The binder covers a largely helical face of an anti-sigma factor antagonist from an Armatimonadota bacterium. Leucines, valines and a phenylalanine give this surface a hydrophobic patch, accompanied by serines and by charged side chains, including arginines and lysines.

Target sequence: MAEAWRVSRLQIEVKYQDNIPIIAASGECDLITSRKLKETIDNLIATGHCKIIFDFTNMTYIDSSGFRTLLDAKKKTSLKGGDIVLVSPSSPVERVYKLLHLDELIVRTDEVESAVQKLETLSCS

Starting design, a 91-residue minibinder: GKKRLIGYLLFEYKTEEAEEAAKETKELLIELYEEAGFEVKSEEVEVEDDEIGEVEVTFIDKDGLLAVSLVTKIENGEEKKYLAILSFEEN

Predicted starting complex, target first:
């Protein structure tokens, strides 16, 4: 068995604060790499989490597939009485966030602690 | 007032799988804005970009100045396909 190793263009770390998962994604999020992000989100929701923080501070590229994954997470968590919060988006993410007026759809904060505070009052169903 | 395009953001797609993802992204944006209480409407607009021309867009904001669309742009004789976010201003 020979497999050419490769470095994933998107690295994902899941951390927790006050039992709320934080998905820290670094690198490039596109059609291929967003599948890993989607799998991470779906797994968290399947295990009972309806409040998710996305830390996109280190995301260097995002396309429509990457944003689709974020929008789908918003829909899935909202159906369970929860929500998502976007923390400290990088410049590429911030530009699209502003252009799409995503402040009408997705809460944004500058720090994880603020995101936790906004999510603490929600009750999952 | 006539609306003038002041800018756009283009996400190019080249494969059938990427095209499906772009369509789903547009549909999710529309759905989420409708659920947030915004009026969403589609209309044909003439874009002042010779390589794009007339296109059907879907406005997703209350002032009718932000739209999403799937567009084909002809660049150097080649068709390129995009999910487009279009920003307008009123004249």
């Amino acid at each position: 068995m020979a497999e050419a190793w490769r470095v994933s263009r998107l690295q994902i770390e899941v951390k927790y604060q006050d039992n709320i998962p934080i998905i820290a994604a670094s690198g490039e999020c596109d059609l291929i790499t967003s599948r890993k992000l989607k799998e991470t989100i779906d797994n968290l929701i399947a295990t009972g989490h309806c409040k998710i923080i996305f830390d996109f501070t280190n995301m260097t590229y995002i396309d429509s597939s990457g944003f689709r994954t974020l929008l789908d997470a918003k829909k899935k968590t909202s159906l369970k009485g929860g929500d998502i919060v976007l923390v400290s988006p990088s410049s590429p993410v911030e530009r699209v966030y502003k252009l799409l007026h995503l402040d009408e759809l997705i809460v944004r904060t500058d720090e994880v602690e603020s995101a936790v505070q906004k999510l603490e009052t929600l009750s999952c169903s | 007032g006539k609306k003038r395009l002041i800018g756009y953001l283009l996400f190019e797609y080249k494969t059938e799988e990427a095209e499906e993802a772009a369509k789903e992204t547009k549909e999710l944006l529309i759905e989420l804005y409708e659920e947030a209480g915004f009026e969403v409407k589609s209309e044909e607009v003439e874009v002042e970009d010779d390589e794009i021309g007339e296109v059907e867009v879907t406005f997703i904001d209350k002032d009718g100045l932000l739209a999403v669309s799937l567009v084909t742009k002809i660049e150097n004789g080649e068709e390129k396909k995009y999910l487009a976010i279009l920003s307008f201003e009123e004249n």

The binder's first helix lies along target Arg68, Leu71 and Lys75, while its strands reach target Ser64, Val96, Leu99 and Leu100. All structures and binding effects described here are computed predictions rather than measurements. Each mutant is made from the best design so far and compared with it, and the changed residues always belong to the binder.

## Mutant 1

Glu31Leu and Tyr33Phe alter the first helix. Glu31 forms a salt bridge with target Lys75, and Tyr33 hydrogen-bonds to the backbone of target Leu100 and His101. The mutant ranks far worse and has no reliably predicted binding arrangement. Removing the carboxylate and the hydroxyl plausibly costs both polar anchors, though their effects cannot be separated.

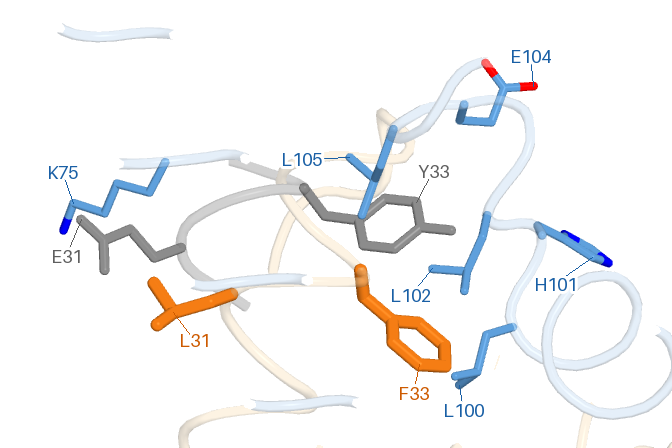
Tyr33Phe and Glu31Leu overlaid on the earlier pose near target Lys75, Leu100 and His101, with old side chains gray, new ones orange and target residues blue. Dashes in these pictures mark polar contacts in a single prediction; the text counts only contacts that most of the models share.

## Mutant 2

In the same helix, Ala21Ile enlarges a residue that grazes target Leu31, Ser65 and Arg68, while Leu29Ser replaces one resting against target Leu71. The pair is expected to hurt, and its placement on the target is uncertain. Serine probably covers the target leucine poorly, and isoleucine may fit awkwardly at position 21.

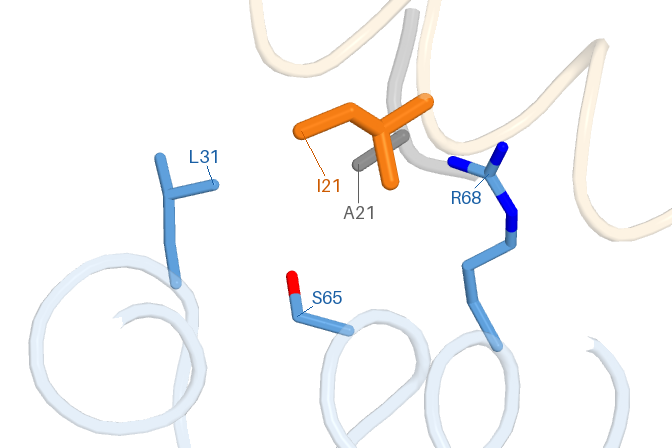
Ala21Ile beside target Leu31, Ser65 and Arg68.

## Mutant 3

Leu9Ala and Phe11Tyr change first-strand residues that both contact target Val96. In the helix, Ala21Phe enlarges the alanine near target Arg68, and Glu24Pro replaces that arginine's salt-bridge partner. This design is predicted to bind worse. Its contacts cannot be trusted, but alanine offers less hydrophobic surface, and proline removes a charge and may distort the helix.

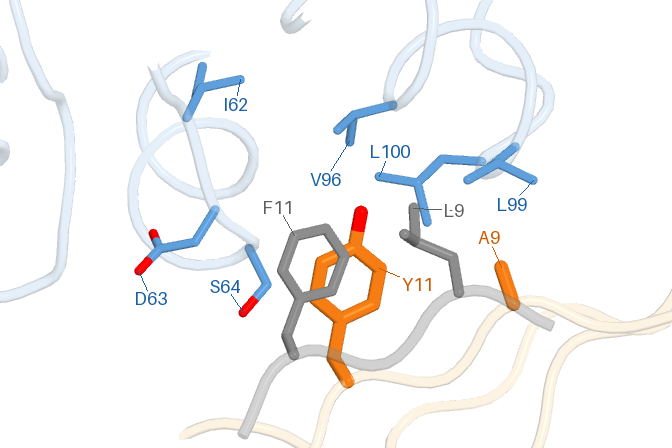
Phe11Tyr and Leu9Ala with target Asp63, Ser64, Val96 and Leu99.

## Mutant 4

Ala21Asp puts an acid where alanine brushes target Leu31, Ser65 and Arg68. Leu65Lys changes a loop residue with no lasting target contact. The mutant ranks better, and both changes are carried forward.

Asp21 lies against target Leu31, hydrogen-bonds to Ser65 and forms a salt bridge with Arg68, although binder Thr25 loses its hydrogen bond to the target Ser64 backbone. A short acid seems well matched to a neighboring hydroxyl and positive charge. Binder Lys65 makes no steady contact, but it may still contribute.

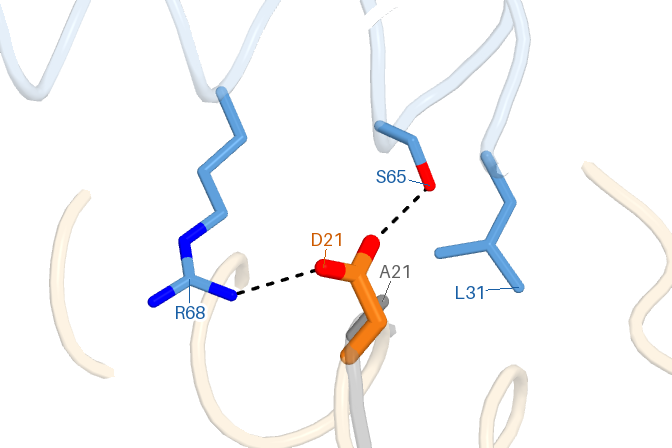
Ala21Asp among target Leu31, Ser65 and Arg68.

## Mutant 5

Asp21Phe replaces the new aspartate, while Leu29Val, Glu31Leu and Ile85Val alter residues touching target Leu71, Lys75 and Leu100, respectively. Together they are predicted to destabilize the complex greatly. Phe21 meets target Ser65 and Arg68 without the polar bonds, Val29 hardly reaches target Leu71, and the salt bridges from binder positions 17 and 31 disappear. Lost charge pairing and looser packing probably add up.

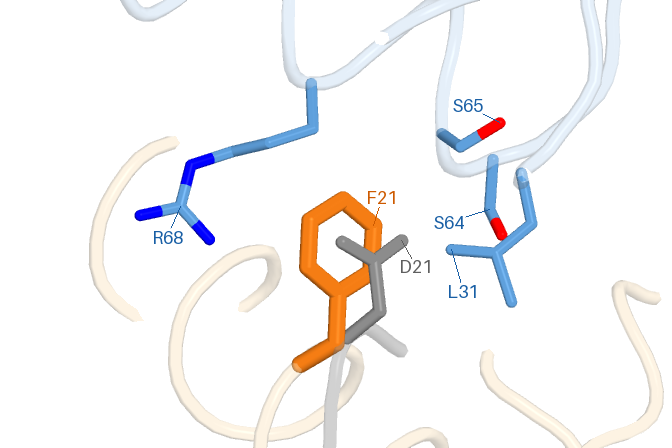
Asp21Phe near target Leu31, Ser65 and Arg68.

## Mutant 6

Glu17Asn changes the helix residue paired with target Arg35, and Leu28Gly one lying against target Leu71 and Asp72. Tyr33Arg and Ile85Val alter neighbors of target Leu100. The result ranks far worse, with no dependable model of the complex. Glycine may loosen the helix, and arginine may be ill suited to the partly hydrophobic site of Tyr33.

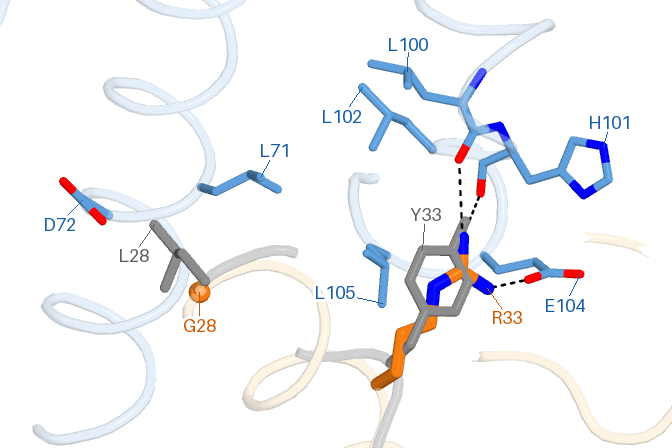
Tyr33Arg and Leu28Gly with target Leu71, Asp72, Leu100 and Leu105.

## Mutant 7

Ile30Val in the first helix, Val57Ile in the third strand, and Asp63Glu and Asn91Asp in loops all affect residues without steady target contacts. The set is expected to help and becomes the best design so far.

The new residues also stay off the target. Elsewhere, binder Ile6, Leu9 and Lys65 gain contacts with target Leu99, Leu100 and His101, respectively, while Leu9 leaves target Val96. The binder may settle differently, but the contacts do not reveal which change matters.

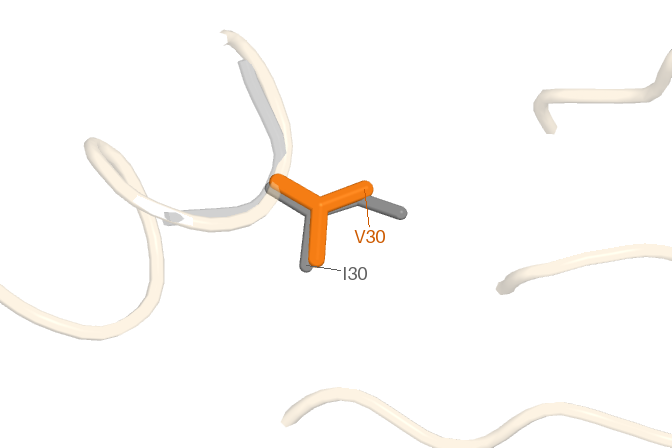
Ile30Val, with no target residue close enough to draw.

## Mutant 8

Arg4Lys lies in a loop and Thr58Lys in the third strand, and neither original residue consistently touches the target. Predicted binding is far worse. The lysines make no steady contact either, yet binder Ile6, Thr25 and Lys65 lose their packing against target Leu99, Phe67 and His101, respectively. The effect appears indirect, and its size is unexplained.

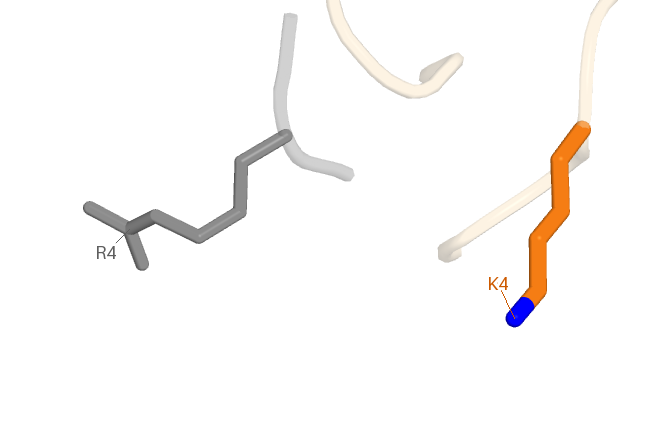
Arg4Lys with the old binder overlaid on the new pose and no target residue in range.

## Mutant 9

Glu17Gln neutralizes the helix residue that touches target Leu31 and pairs with Arg35. Ala36Val enlarges one that just reaches target Leu105. This mutant ranks worse. Val36 now packs against that leucine, but Gln17 only skims target Arg35, suggesting that the added packing does not repay the lost interactions.

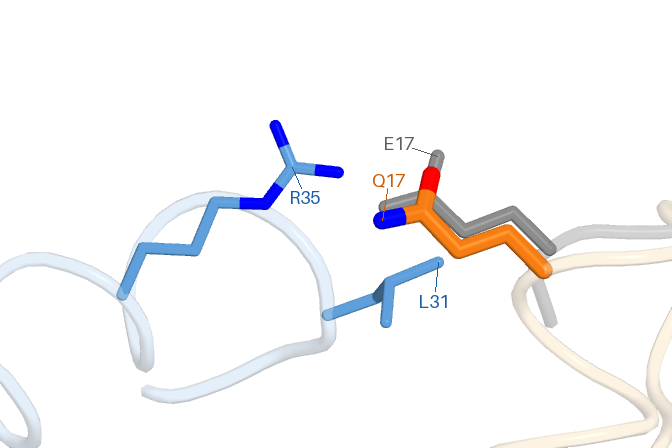
Glu17Gln beside target Leu31 and Arg35.

## Mutant 10

Leu66Val shortens a fourth-strand residue touching target Leu100 and His101. Ser87Leu replaces a fifth-strand serine that hydrogen-bonds to target His101 and the Leu99 backbone. The pair is predicted to stabilize the complex, and both changes are kept.

Val66 retains target Leu100, and Leu87 covers both Leu99 and Leu100. Binder Leu9 shifts from target Leu99 toward Val96 and Tyr97, and binder Glu12 gains a hydrogen bond to target Tyr61. Covering the target leucines may outweigh the serine's hydrogen bonds, though neither change is tested alone.

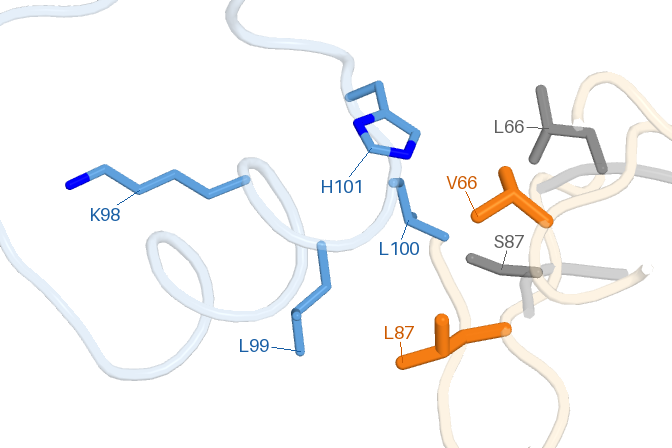
Leu66Val and Ser87Leu with target Leu99, Leu100 and His101.

## Mutant 11

Glu12Asp shortens the first-strand residue that hydrogen-bonds to target Tyr61 and Ser64. Leu32Tyr enlarges a helix residue set against target Leu71, Lys74 and Leu105. The changes are expected to hurt greatly, and no clear binding arrangement emerges. Aspartate may fall short of target Tyr61, while the new ring may crowd the leucine's site.

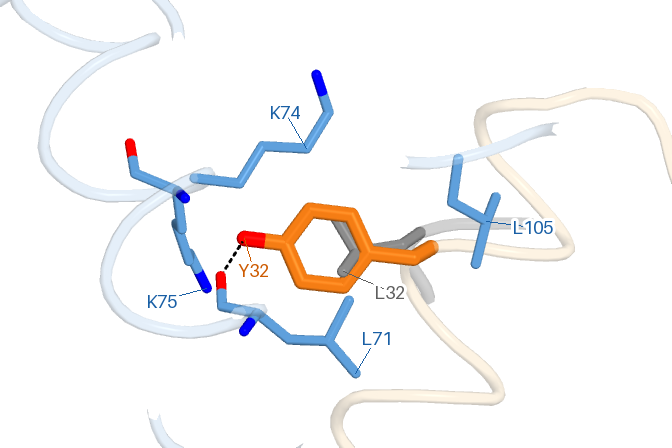
Leu32Tyr among target Leu71, Lys74, Lys75 and Leu105.

## Mutant 12

Phe11Tyr adds a hydroxyl to the ring now lying against target Asp63, Ser64 and Phe67. Phe38Pro replaces a loop residue touching target His101 and Glu104. The design ranks far worse and cannot be placed reliably. The hydroxyl might be buried without a partner, and proline could reshape the loop as well as reduce its contact surface.

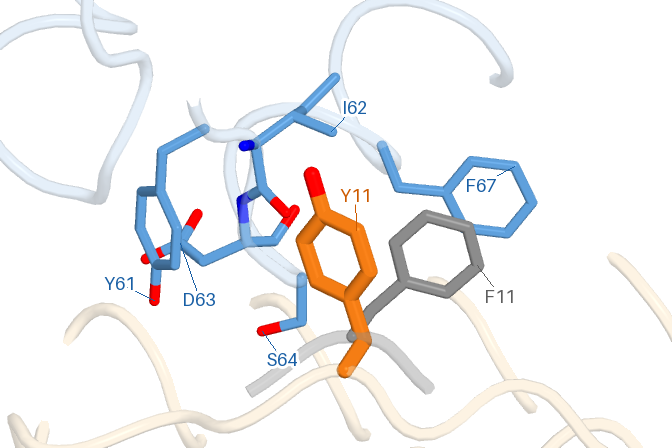
Phe11Tyr overlaid on the earlier pose near target Asp63, Ser64 and Phe67.

## Mutant 13

Phe11Ile removes that same ring from beside target Phe67, and Leu87Met changes the residue covering target Leu99 and Leu100. This mutant is predicted to bind far worse, with its contacts unresolved. Both replacements are hydrophobic, so shape probably matters at one or both sites.

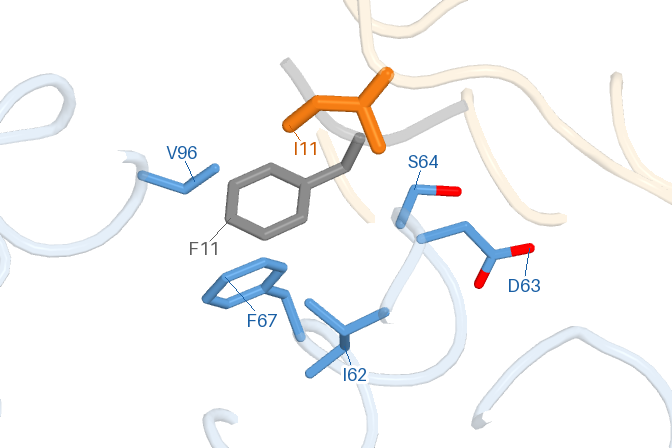
Phe11Ile with target Asp63, Ser64, Phe67 and Val96.

## Mutant 14

In the helix, Asp21His replaces a salt-bridge partner of target Arg68, and Leu29Phe enlarges the residue against target Phe67 and Leu71. A large destabilization of the complex is predicted, without a trustworthy pose. Histidine lacks the negative charge, and phenylalanine may be too bulky for the space.

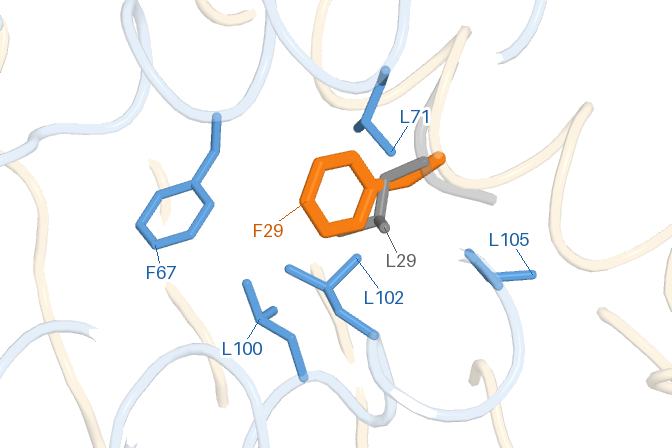
Leu29Phe near target Phe67, Leu71 and Leu105.

## Mutant 15

Phe11Lys and Leu83Ala change strand residues touching target Phe67. Glu35Ala replaces a helix residue paired with target Lys75, and Phe38Lys the ring beside target His101 and Glu104. The combination ranks far worse, and its binding geometry is uncertain. Giving up three large hydrophobic side chains and an acid probably strips away too much of the interface.

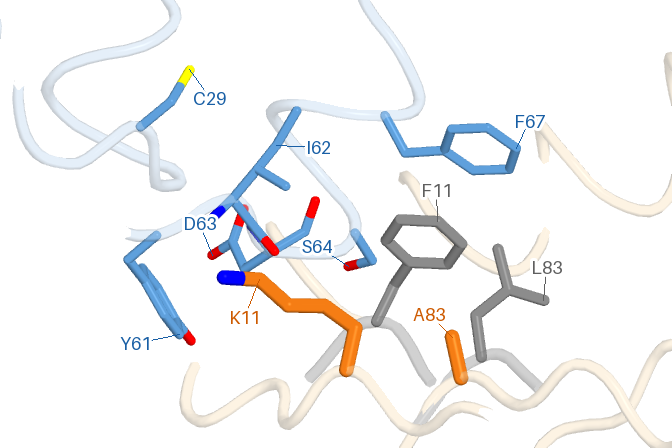
Phe11Lys and Leu83Ala overlaid on the earlier pose near target Tyr61, Ser64 and Phe67.

## Mutant 16

Glu17Tyr and Leu83Phe introduce rings at positions contacting target Arg35 and Phe67, respectively. They are expected to hurt considerably. Tyr17 makes no salt bridge and only brushes target Leu31, while Phe83 meets target Ser64 instead of Phe67. Binder Leu9 also loses target Val96, Tyr97 and Leu100, suggesting that the added bulk displaces the sheet.

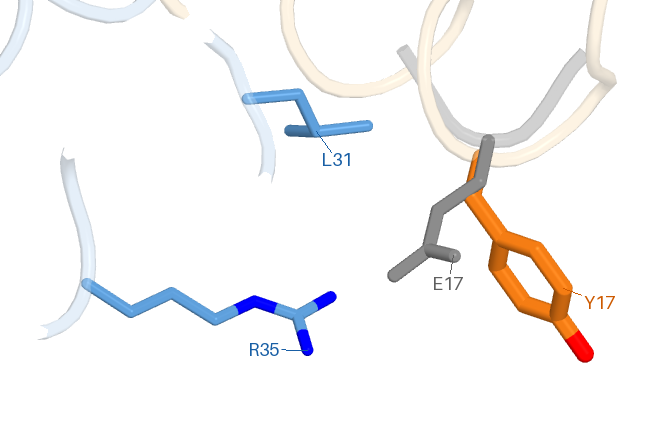
Glu17Tyr beside target Leu31 and Arg35.

## Mutant 17

Tyr13Gln changes a loop residue grazing target Ser64, and Glu17Leu the partner of target Arg35. Val66Leu and Ile85Trp enlarge strand residues on target Leu100, with Ile85 also touching target Phe67 and Leu102. The mutant is predicted to bind much worse. Leu17 has no steady contact, and Leu66 and Trp85 pack only against target Leu100. The missing salt bridge and a poorly fitting tryptophan are plausible causes.

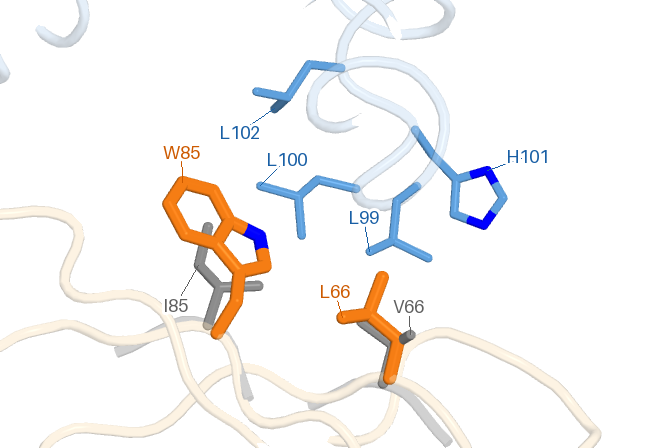
Ile85Trp and Val66Leu near target Leu100 and Leu102, with the old binder overlaid on the new pose.

## Mutant 18

Leu32Met alters the helix contact with target Leu71, Lys74 and Leu105, and Ile85Leu the strand contact with target Phe67, Leu100 and Leu102. The ranking is essentially unchanged, so neither is adopted. Both new residues keep those partners, suggesting tolerance for hydrophobic side chains of similar size. Elsewhere, binder Glu17 loses its salt bridge and Leu28 its contact with target Asp72.

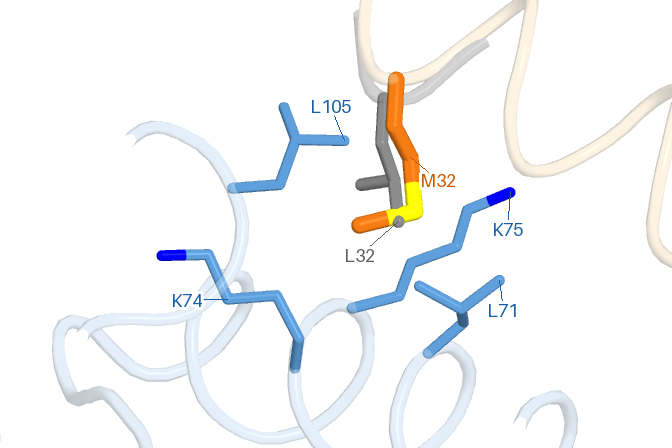
Leu32Met among target Leu71, Lys74, Lys75 and Leu105.

## Mutant 19

Tyr13Arg puts a charge in the loop that lightly touches target Ser64. Leu29Ile moves the branch point of the side chain against target Phe67 and Leu71. The pair ranks far worse and yields no convincing pose. Branching next to the backbone may suit this helix site poorly, though the arginine could also be responsible.

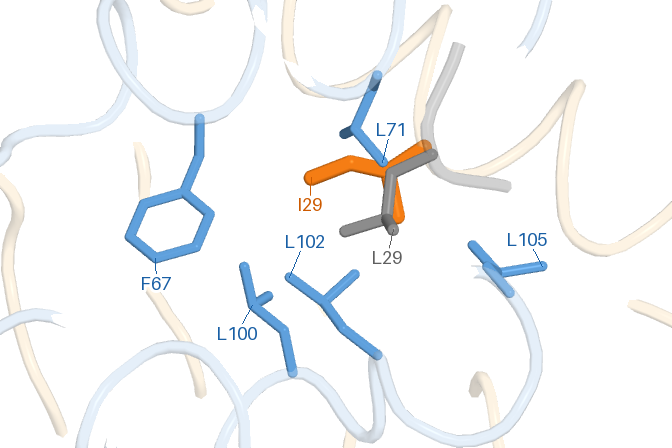
Leu29Ile near target Phe67, Leu71 and Leu105.

## The resulting design and what the target favors

The best design overall is mutant 10, which ranks far better than the start and has a confidently predicted interface. It carries Ala21Asp, Ile30Val, Val57Ile, Asp63Glu, Leu65Lys, Leu66Val, Ser87Leu and Asn91Asp.

Final sequence: GKKRLIGYLLFEYKTEEAEEDAKETKELLVELYEEAGFEVKSEEVEVEDDEIGEVEITFIDKEGKVAVSLVTKIENGEEKKYLAILLFEED

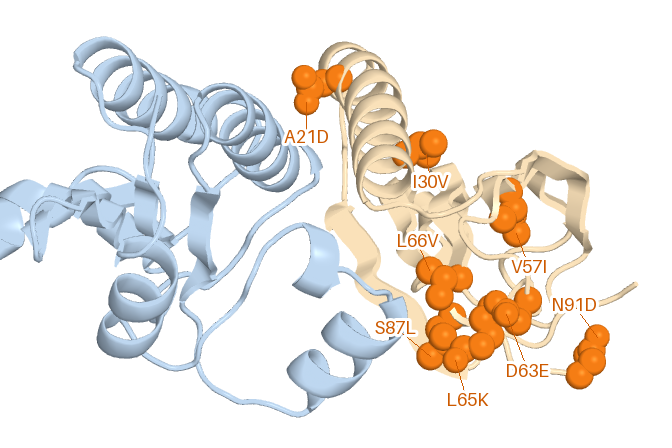
The whole final complex, with the target pale blue, the binder pale orange and side chains that differ from the start as orange spheres.

The predictions favor closely fitted hydrophobic side chains over the target's nonpolar patch. Binder Leu28, Leu29 and Leu32 gather around target Leu71, and binder Phe11 and Leu83 meet target Phe67. Binder Leu9, Val66, Ile85 and Leu87 cover target Leu100, whose backbone also takes a hydrogen bond from binder Tyr33. Nearby, the ring of binder Phe38 rests against target His101 and Glu104.

Along the helix, the predictions favor acids facing the target's positive charges: Glu17 for target Arg35, Asp21 and Glu24 for target Arg68, and Glu31 and Glu35 for target Lys75.

Because every mutant combines changes, advice on single positions remains an inference. Methionine at binder position 32 and leucine at 85 appear tolerated. Otherwise, the predictions favor keeping the acids and the phenylalanine at 11, preserving leucine's shape at 29, and avoiding glycine or proline in the contact helix and bulky rings at 32, 83 and 85.